Designing a minibinder against Bacillus metallo-beta-lactamase type 2

The target is metallo-beta-lactamase type 2 from Bacillus sp.

Target sequence: SQKVEQIVIKNETGTISISQLNKNVWVHTELGYFNGEAVPSNGLVLNTSKGLVLVDSSWDNKLTKELIEMVEKKFQKRVTDVIITHAHADRIGGITALKERGIKAHSTALTAELAKKSGYEEPLGDLQTVTNLKFGNTKVETFYPGKGHTEDNIVVWLPQYQILAGGCLVKSAEAKNLGNVADAYVNEWSTSIENMLKRYRNINLVVPGHGKVGDKGLLLHTLDLLK

Starting binder sequence: MSQEAYDAAARRLREAQQSAEIVRQRVEREGGDPEELEHAEGFAERTEADFERFLARYKRSDGLD

The two are predicted to dock like this:
């Protein structure tokens, strides 16, 4: 596997950490509580020449504000954009903190609709089935592969690094079940994973919505859990 | 503002409070880490604050403000 020096930085309380994947890509992880357990939730921090871009906010406004302050201080840049991968609390819970800071919160129209239905402020609703964005020299693709964990879940592909942020469509290796399936489409989820495998033939790393970073094996593991 | 939005916000609060209570009982029964309980209670408190903000918007939408 490709190795980069693994740097982990935590806030004072240990509730937020960022972990380096390469020179410009970090995983952000925050602890929330779900069903009586501390649940780590992952997104990405992209250090671009035009500012910081996040994949997903966090569980709530306080964690999201603290995350933003932490990364802005570390990289001496502003967060300008966040990509929201679906309308659950672990992805969109900080939407108010984003809007208060003038940060663009990108999402599909369906995610924006579901966010409003759930009582959140609306993200932009500007992403299509496939959307290619560029932040300075950093290329980002968003892809809606179909229903799975939710009706609206998307993934984020970084073609320059071959890194896939799978969000909650992808389970970590340590996950023994599908977790929260209240909003899930279990009959369609396998097809959505297969669409990701067809589109992204050469994956270096996969970041699941929760748990440890892995590789293409996480997509295969998720397929196995769906049997 | 809809009943579905209210129900979703209320569910989020109930789940956060139930989670904090489960952690409290586990810590008390097993002598666990009080910082774990403090974090779970903090999360529930922040979720309650978010619900109160949602409720203010909901009442304003209904003309109850």
């Amino acid at each position: 596997s490709q190795k980069v020096e693994q740097i982990v930085i935590k806030n004072e309380t240990g509730t937020i950490s960022i972990s380096q994947l390469n020179k410009n890509v970090w995983v952000h992880t925050e602890l929330g509580y779900f069903n009586g357990e501390a649940v780590p939730s992952n997104g990405l921090v992209l250090n671009t020449s035009k500012g910081l871009v996040l994949v997903d906010s966090s569980w709530d406004n306080k964690l999201t504000k603290e995350l933003i302050e932490m990364v802005e201080k570390k990289f001496q840049k502003r967060v300008t954009d966040v990509i929201i991968t679906h309308a659950h609390a672990d992805r969109i819970g900080g939407i108010t903190a984003l809007k208060e800071r003038g940060i663009k919160a990108h999402s599909t129209a369906l995610t924006a609709e579901l966010a409003k239905k759930s009582g959140y402020e609306e993200p932009l609703g500007d992403l299509q089935t496939v959307t290619n964005l560029k932040f300075g020299n950093t290329k980002v693709e968003t892809f809606y592969p179909g229903k799975g964990h939710t009706e609206d879940n998307i993934v984020v592909w970084l073609p320059q690094y071959q890194i896939l942020a799978g969000g909650c469509l992808v389970k970590s290796a340590e996950a023994k079940n599908l977790g929260n399936v209240a909003d899930a489409y279990v009959n369609e989820w396998s097809t959505s994973i297969e669409n990701m495998l067809k589109r992204y033939r050469n994956i270096n790393l996969v970041v699941p919505g929760h748990g440890k970073v892995g590789d293409k094996g996480l997509l295969l593991h998720t397929l196995d859990l769906l049997k | 503002m809809s009943q579905e939005a209210y129900d979703a916000a209320a569910r989020r609060l109930r789940e956060a409070q139930q989670s904090a209570e489960i952690v409290r009982q586990r810590v008390e029964r097993e002598g666990g880490d009080p910082e774990e309980l403090e974090h779970a209670e903090g999360f529930a408190e922040r979720t309650e604050a978010d619900f109160e903000r949602f409720l203010a918007r909901y009442k304003r939408s209904d003309g109850l403000d």

All structures and binding outcomes here come from computation, and none has been measured.

Problem: What does the replacement R46Y, in helix 2 of the starting binder, do?

Solution: The variant is expected to be a far weaker binder, with no reliable placement on the target. Binder Arg46 forms a salt bridge with target Asp60 and lies against Lys62. Neutral tyrosine cannot keep that charge pair, a likely cause of the loss. The starting design remains the current lead.

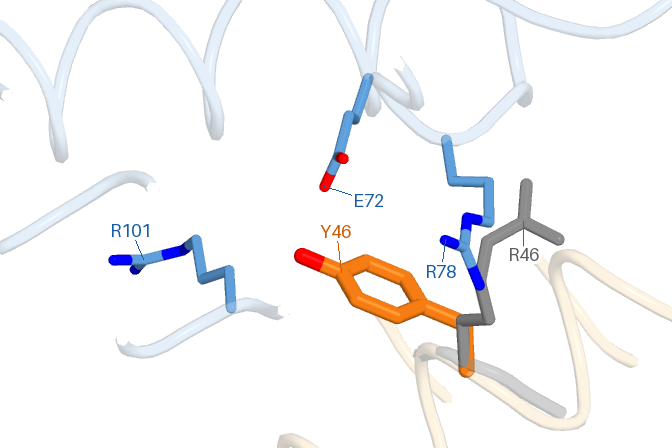
R46Y with the binders overlaid, showing the old side chain in gray, the new in orange, and target Glu72, Arg78 and Arg101 in blue. These views use one predicted model apiece and draw its polar contacts as dashes; some don't hold up in repeat predictions, and the text doesn't count them.

Problem: How do E4Y in helix 1 and D50S in helix 2 fare together?

Solution: A weaker binder is expected, so both are dropped. The binder sits differently, with Tyr4 against target Ala87, His88 and Asp183, whereas Glu4 only grazes Lys117. The short Ser50 loses the hydrogen bond that Asp50 makes to target Asn61. Either replacement could be responsible.

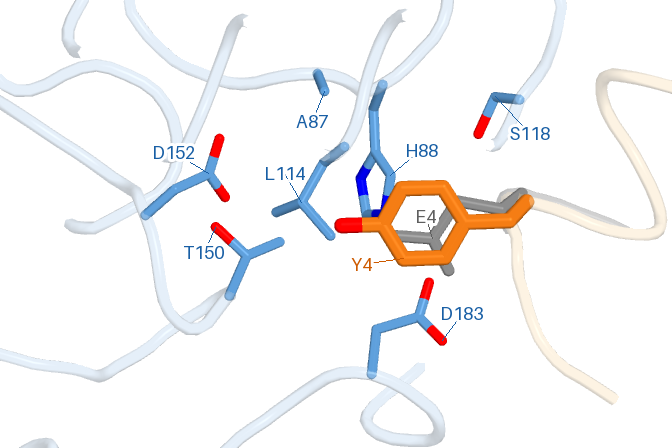
E4Y with the binders overlaid, among target residues including Ala87, His88 and Asp183.

Problem: What follows from I22F in helix 1?

Solution: This variant is expected to bind far more weakly and is set aside. Binder Ile22 rests on target Gly36, a loop residue with no side chain. A bulky ring may not fit so near the backbone, though the variant's position is too uncertain to confirm this.

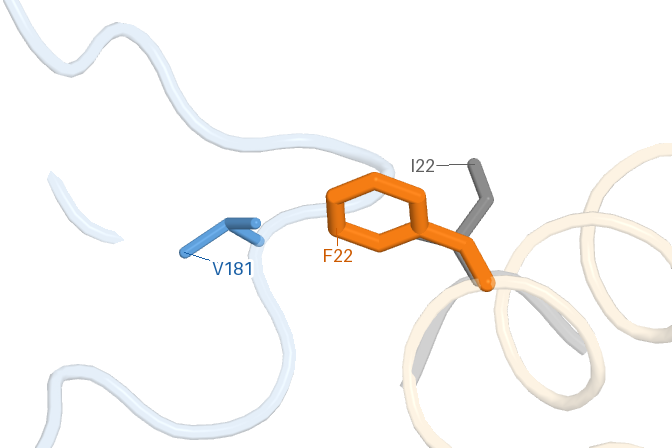
I22F with the binders overlaid, shown with target Val181.

Problem: How does H39L in helix 2 affect the design?

Solution: It is expected to make a much weaker binder, so histidine stays. Binder His39 lies against target Thr15 and Tyr33, and the variant has no dependable binding arrangement. A flat, polar ring may suit these hydroxyl-bearing neighbours better than branched, nonpolar leucine.

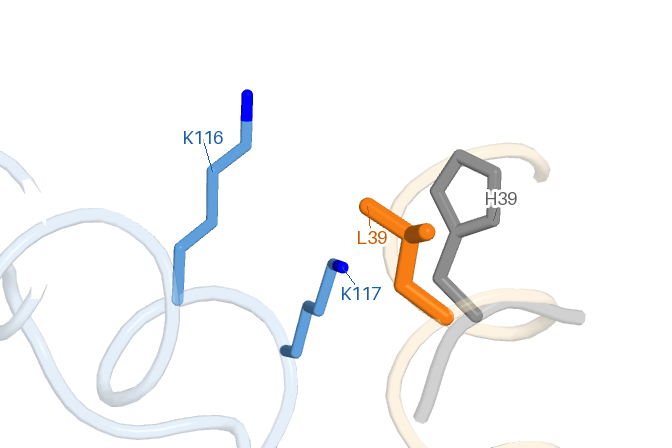
H39L with the binders overlaid, shown with target Lys116 and Lys117.

Problem: What happens with R26S in helix 1?

Solution: Predicted binding is far weaker, and the current lead stands. Binder Arg26 hydrogen-bonds to the backbone of target Gly36. Serine is probably too short to span that gap, and the variant cannot be placed with confidence.

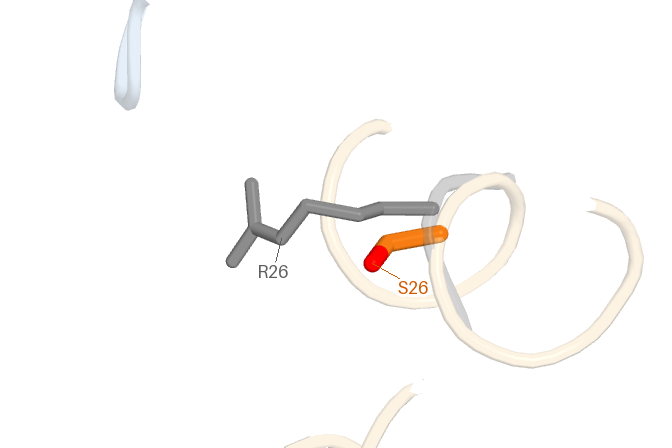
R26S with the binders overlaid and no target residue near enough to draw.

Problem: What is the effect of F43H in helix 2?

Solution: A far weaker binder is expected, and the replacement is dropped. Binder Phe43 nestles against target Gly32, Tyr33 and Trp59. The smaller, more polar histidine plausibly matches this aromatic patch poorly, although no trustworthy complex emerges to show its contacts.

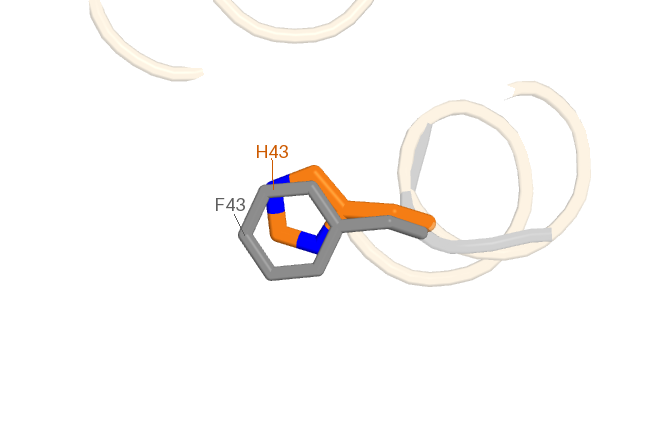
F43H with the binders overlaid and no target residue within drawing range.

Problem: How does E36D in helix 2 compare with the current lead?

Solution: The variant is expected to be a far stronger binder and becomes the current lead. Binder Glu36 leans on target Tyr33 and makes a backbone hydrogen bond with it, while Asp36 only brushes it in this model. Elsewhere, binder Arg26 gains a salt bridge with target Glu37, and binder Ile22 reaches target Asn35. The like-charge encounter of binder Arg46 with target Lys62 disappears, though another arises between binder Asp50 and target Asp60. Shortening the side chain by one carbon may let the wider interface settle more favorably.

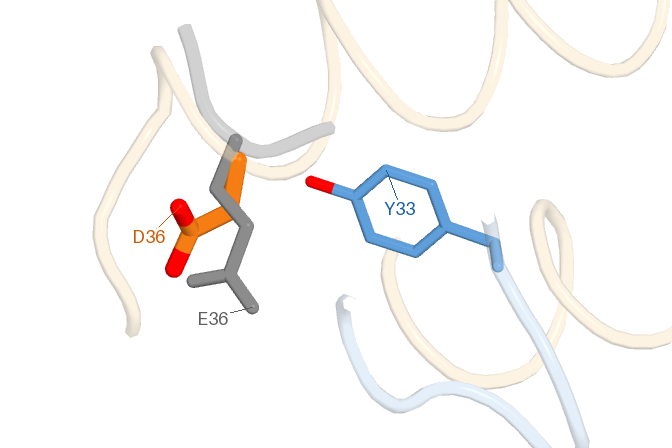
E36D beside target Tyr33.

Problem: What does R53Q in helix 2 do?

Solution: It is expected to give a stronger binder and joins E36D in the current lead. Binder Arg53 rests against target Thr96, whereas Gln53 hydrogen-bonds to target Glu100. Binder Asp50 also gains packing against target Asp60. The shorter, neutral amide may fit better beside this target helix.

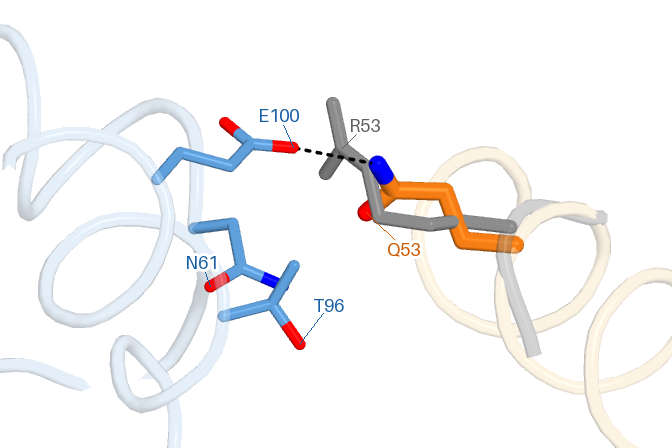
R53Q with target Asn61, Thr96 and Glu100.

Problem: What comes of E4D in helix 1?

Solution: Expected binding is about the same, so Glu4 stays. It lies against target Lys117, which the shorter Asp4 scarcely reaches, and binder Ser19 also loses its packing against target Tyr33. Neither contact appears decisive.

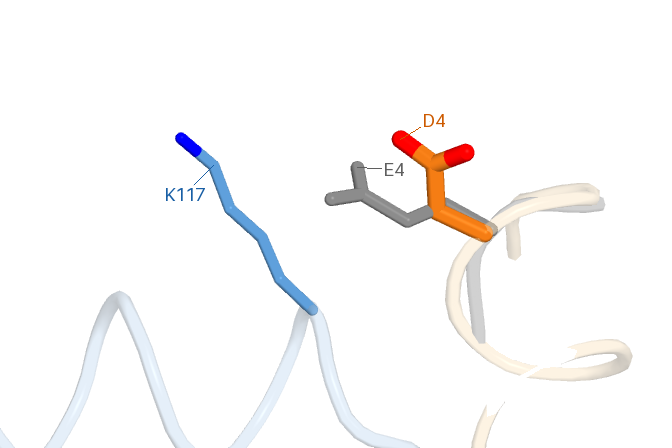
E4D beside target Lys117.

Problem: How does the binder respond to F43M in helix 2?

Solution: The variant is expected to be a weaker binder and is not kept. Met43 touches the same target residues as Phe43, namely Gly32, Tyr33 and Trp59. However, binder Asp36 loses a backbone hydrogen bond to target Tyr33 that is present in the current lead, and binder Glu4 and Asp50 lose some packing. Taken with F43H, this suggests that the patch prefers a side chain that is both aromatic and nonpolar.

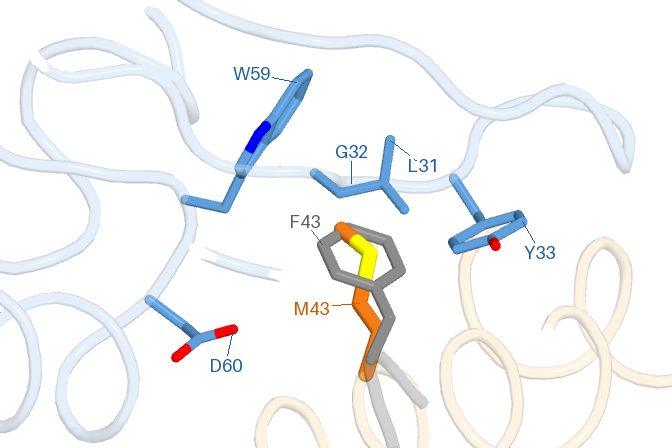
F43M among target residues including Gly32, Tyr33 and Trp59.

Problem: What does R46Y do with E36D and R53Q in place?

Solution: A far weaker binder is expected, so arginine stays. Tyr46 still meets target Asp60 and Lys62, but lacks arginine's salt bridge to Asp60 and its contact with Leu63. Binder Ser19 and His39 gain contacts, while Glu4, Ala5 and Val23 lose some. Filling the space apparently cannot substitute for pairing the charges.

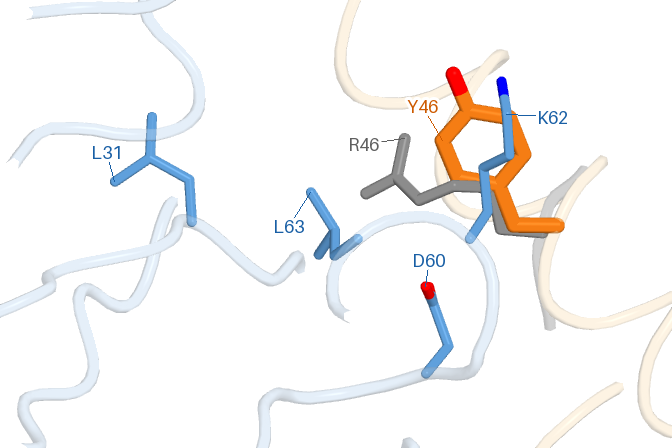
R46Y with target Leu31, Asp60, Lys62 and Leu63.

Problem: What results from pairing R12Y in helix 1 with D50T in helix 2?

Solution: The pair is expected to bind much more weakly and is discarded. Binder Arg12 hydrogen-bonds to target Tyr120 and the Ser118 backbone, while binder Asp50 bonds to both the side chain and backbone of target Asn61. Either replacement could disrupt these polar links, but the variant has no reliable docking position and their effects cannot be separated.

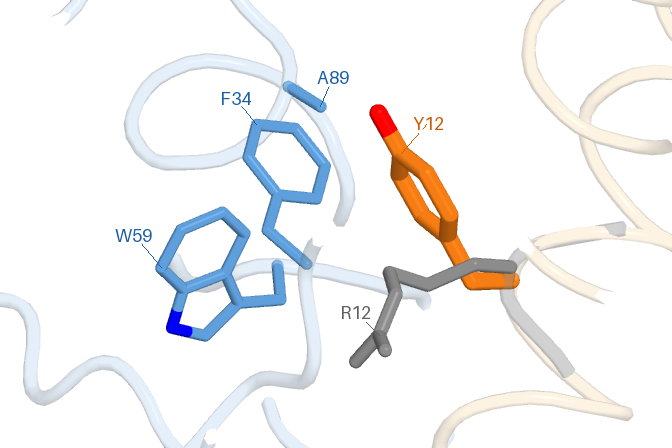
R12Y with the binders overlaid, shown with target Phe34, Trp59 and Ala89.

Problem: How does the charge reversal E35K in helix 2 fare?

Solution: It is expected to be a comparable binder and is not adopted. Both side chains only skim target Thr13, so charge seems to matter little here. Binder Ser19 loses its packing against target Tyr33 without evident cost.

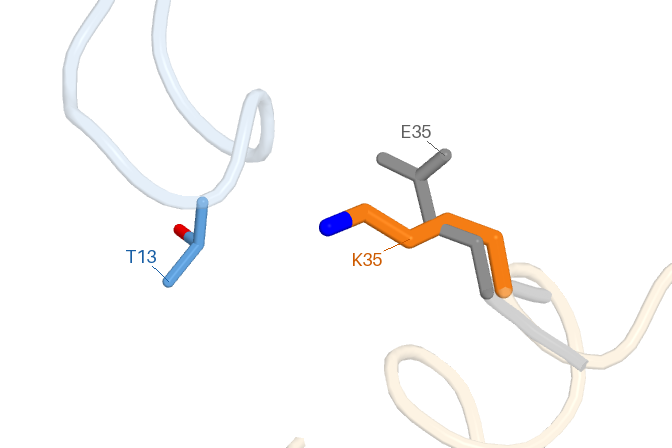
E35K near target Thr13.

Problem: What is the effect of F51W in helix 2?

Solution: Predicted binding hardly moves, and Phe51 is retained. Neither ring makes lasting contact with the target. The salt bridge from binder Arg57 to target Glu121 is lost, suggesting that this charge pair is dispensable.

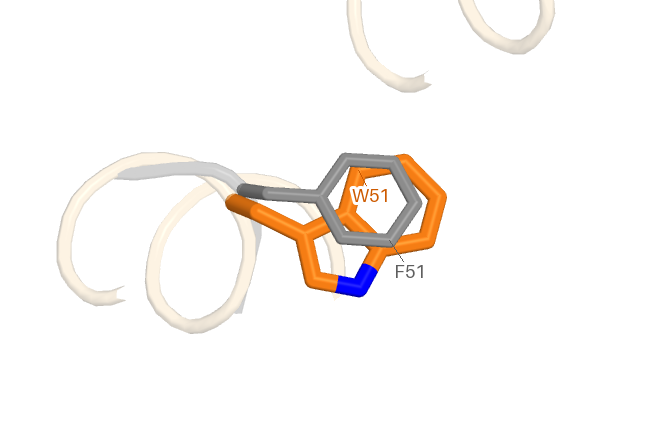
F51W with no target residue close enough to draw.

Problem: What do Y58W and D62N, both in helix 2, do together?

Solution: The variant is expected to be a slightly stronger binder, and both replacements enter the current lead. Neither position touches the target consistently, before or after. The contacts do not explain the small gain, and neither replacement can be credited alone.

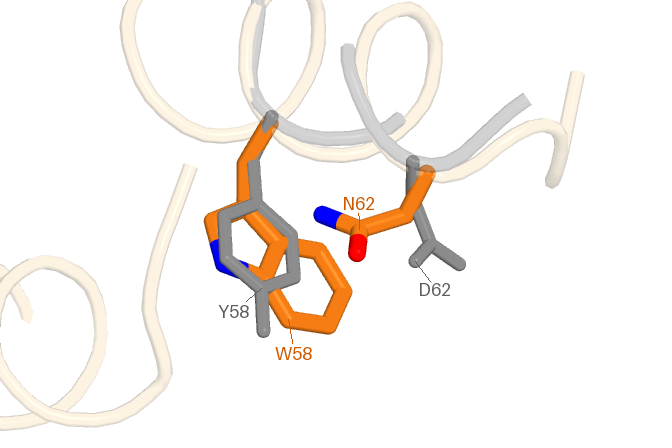
Y58W and D62N with no target residue within drawing range.

Problem: What happens when E35L accompanies R46Y in helix 2?

Solution: Expected binding is far weaker, and neither is kept. The variant finds no convincing position on the target. Binder Glu35 only grazes target Thr13, whereas binder Arg46 pairs with target Asp60 and lies along Lys62 and Leu63. The earlier variants make R46Y the likelier cause.

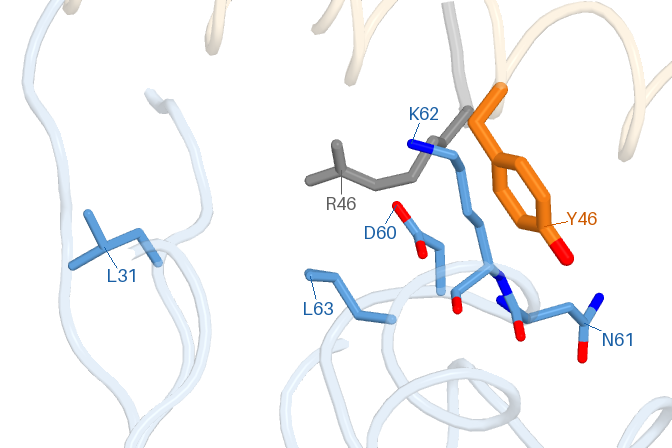
R46Y among target residues including Asp60, Lys62 and Leu63.

Problem: How does R11K in helix 1 affect the design?

Solution: An about equally strong binder is expected, leaving the current lead in place. Both side chains are positive, and neither steadily engages the target. Binder Ser19 again loses its packing against target Tyr33.

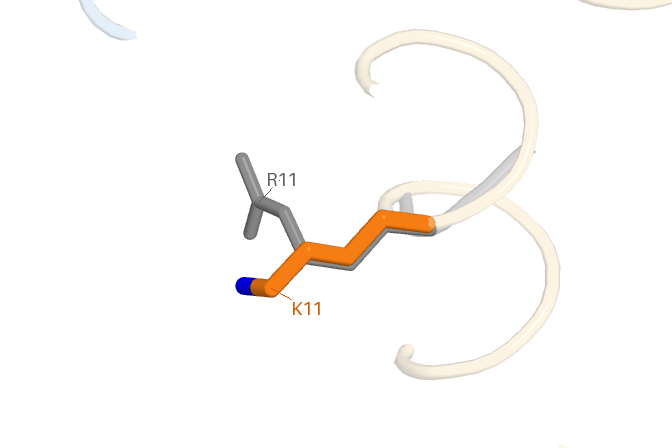
R11K with no target residue near enough to draw.

Problem: What does E35L do by itself?

Solution: This variant is expected to bind about as well as the current lead and is not adopted. Leu35 gives up the faint contact with target Thr13. Target Tyr33 also loses packing from binder Ser19 and Asp36, along with a hydrogen bond from Asp36. The neutral result supports R46Y as the source of the loss in the paired variant.

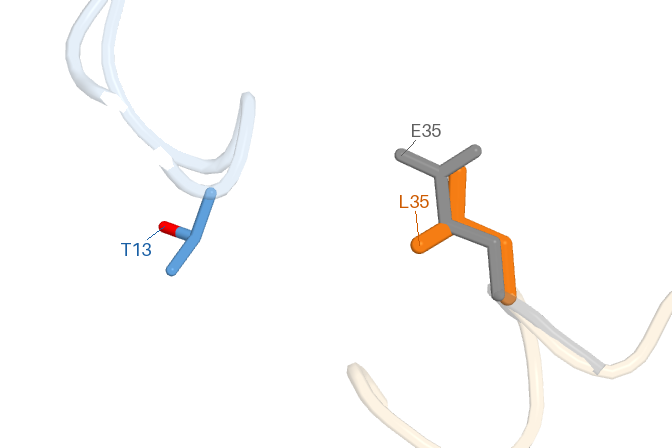
E35L near target Thr13.

Problem: What follows from I22Q in helix 1?

Solution: Expected binding is essentially unchanged, so Ile22 stays. Isoleucine touches target Asn35 and Gly36, while glutamine keeps the Gly36 contact and adds a hydrogen bond to its backbone. Binder His39 gains contact with target Leu31, as binder Ser19 and Asp36 lose some contacts with target Tyr33. Considering I22F too, this position seems to tolerate polarity better than a bulky ring.

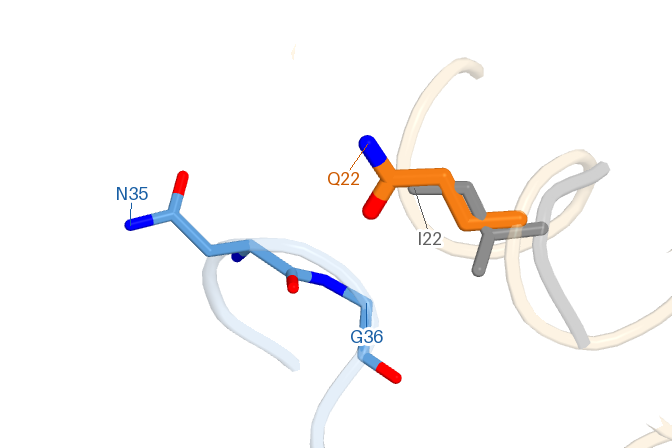
I22Q beside target Asn35 and Gly36.

The best design overall carries E36D, R53Q, Y58W and D62N. It is expected to be a far stronger binder than the starting design, and its interface is predicted with confidence.

Final binder sequence: MSQEAYDAAARRLREAQQSAEIVRQRVEREGGDPEDLEHAEGFAERTEADFEQFLARWKRSNGLD

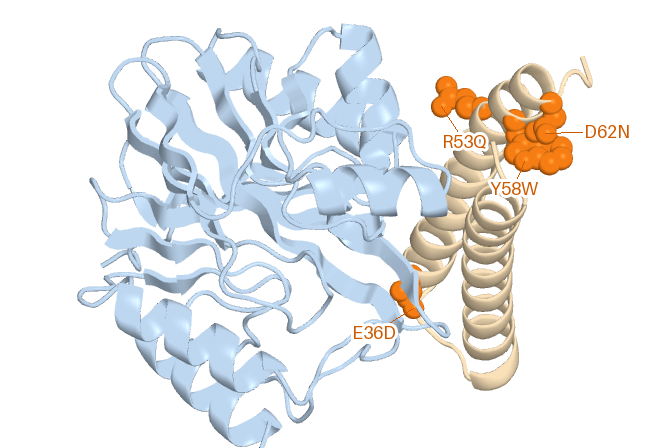
The whole final complex, with the target in pale blue, the binder in pale orange, and the side chains changed by E36D, R53Q, Y58W and D62N as orange spheres.

The predictions favor a binder that surrounds target Tyr33 with both helices, using Ser19, Val23, Asp36, His39, Ala40 and Phe43. Binder position 43 does best with a nonpolar aromatic ring that also meets target Trp59, and position 39 prefers histidine to leucine. At position 36, the shorter aspartate brings the largest predicted gain.

Around this core, the predictions favor polar anchors: a long, positive Arg26 for target Gly36 and Glu37, and Arg46 for target Asp60. Glutamine is preferred to arginine at binder position 53, although its bond to target Glu100 is not among the final design's steady contacts. Binder Arg12 and Asp50 look worth keeping for their hydrogen bonds to target Ser118, Tyr120 and Asn61, but each is replaced only alongside another residue.

The replacements to avoid, by these predictions, are tyrosine at binder position 46, phenylalanine at 22, serine at 26, leucine at 39, and histidine or methionine at 43. Those tried at the peripheral positions 11, 35 and 51 leave expected binding about the same.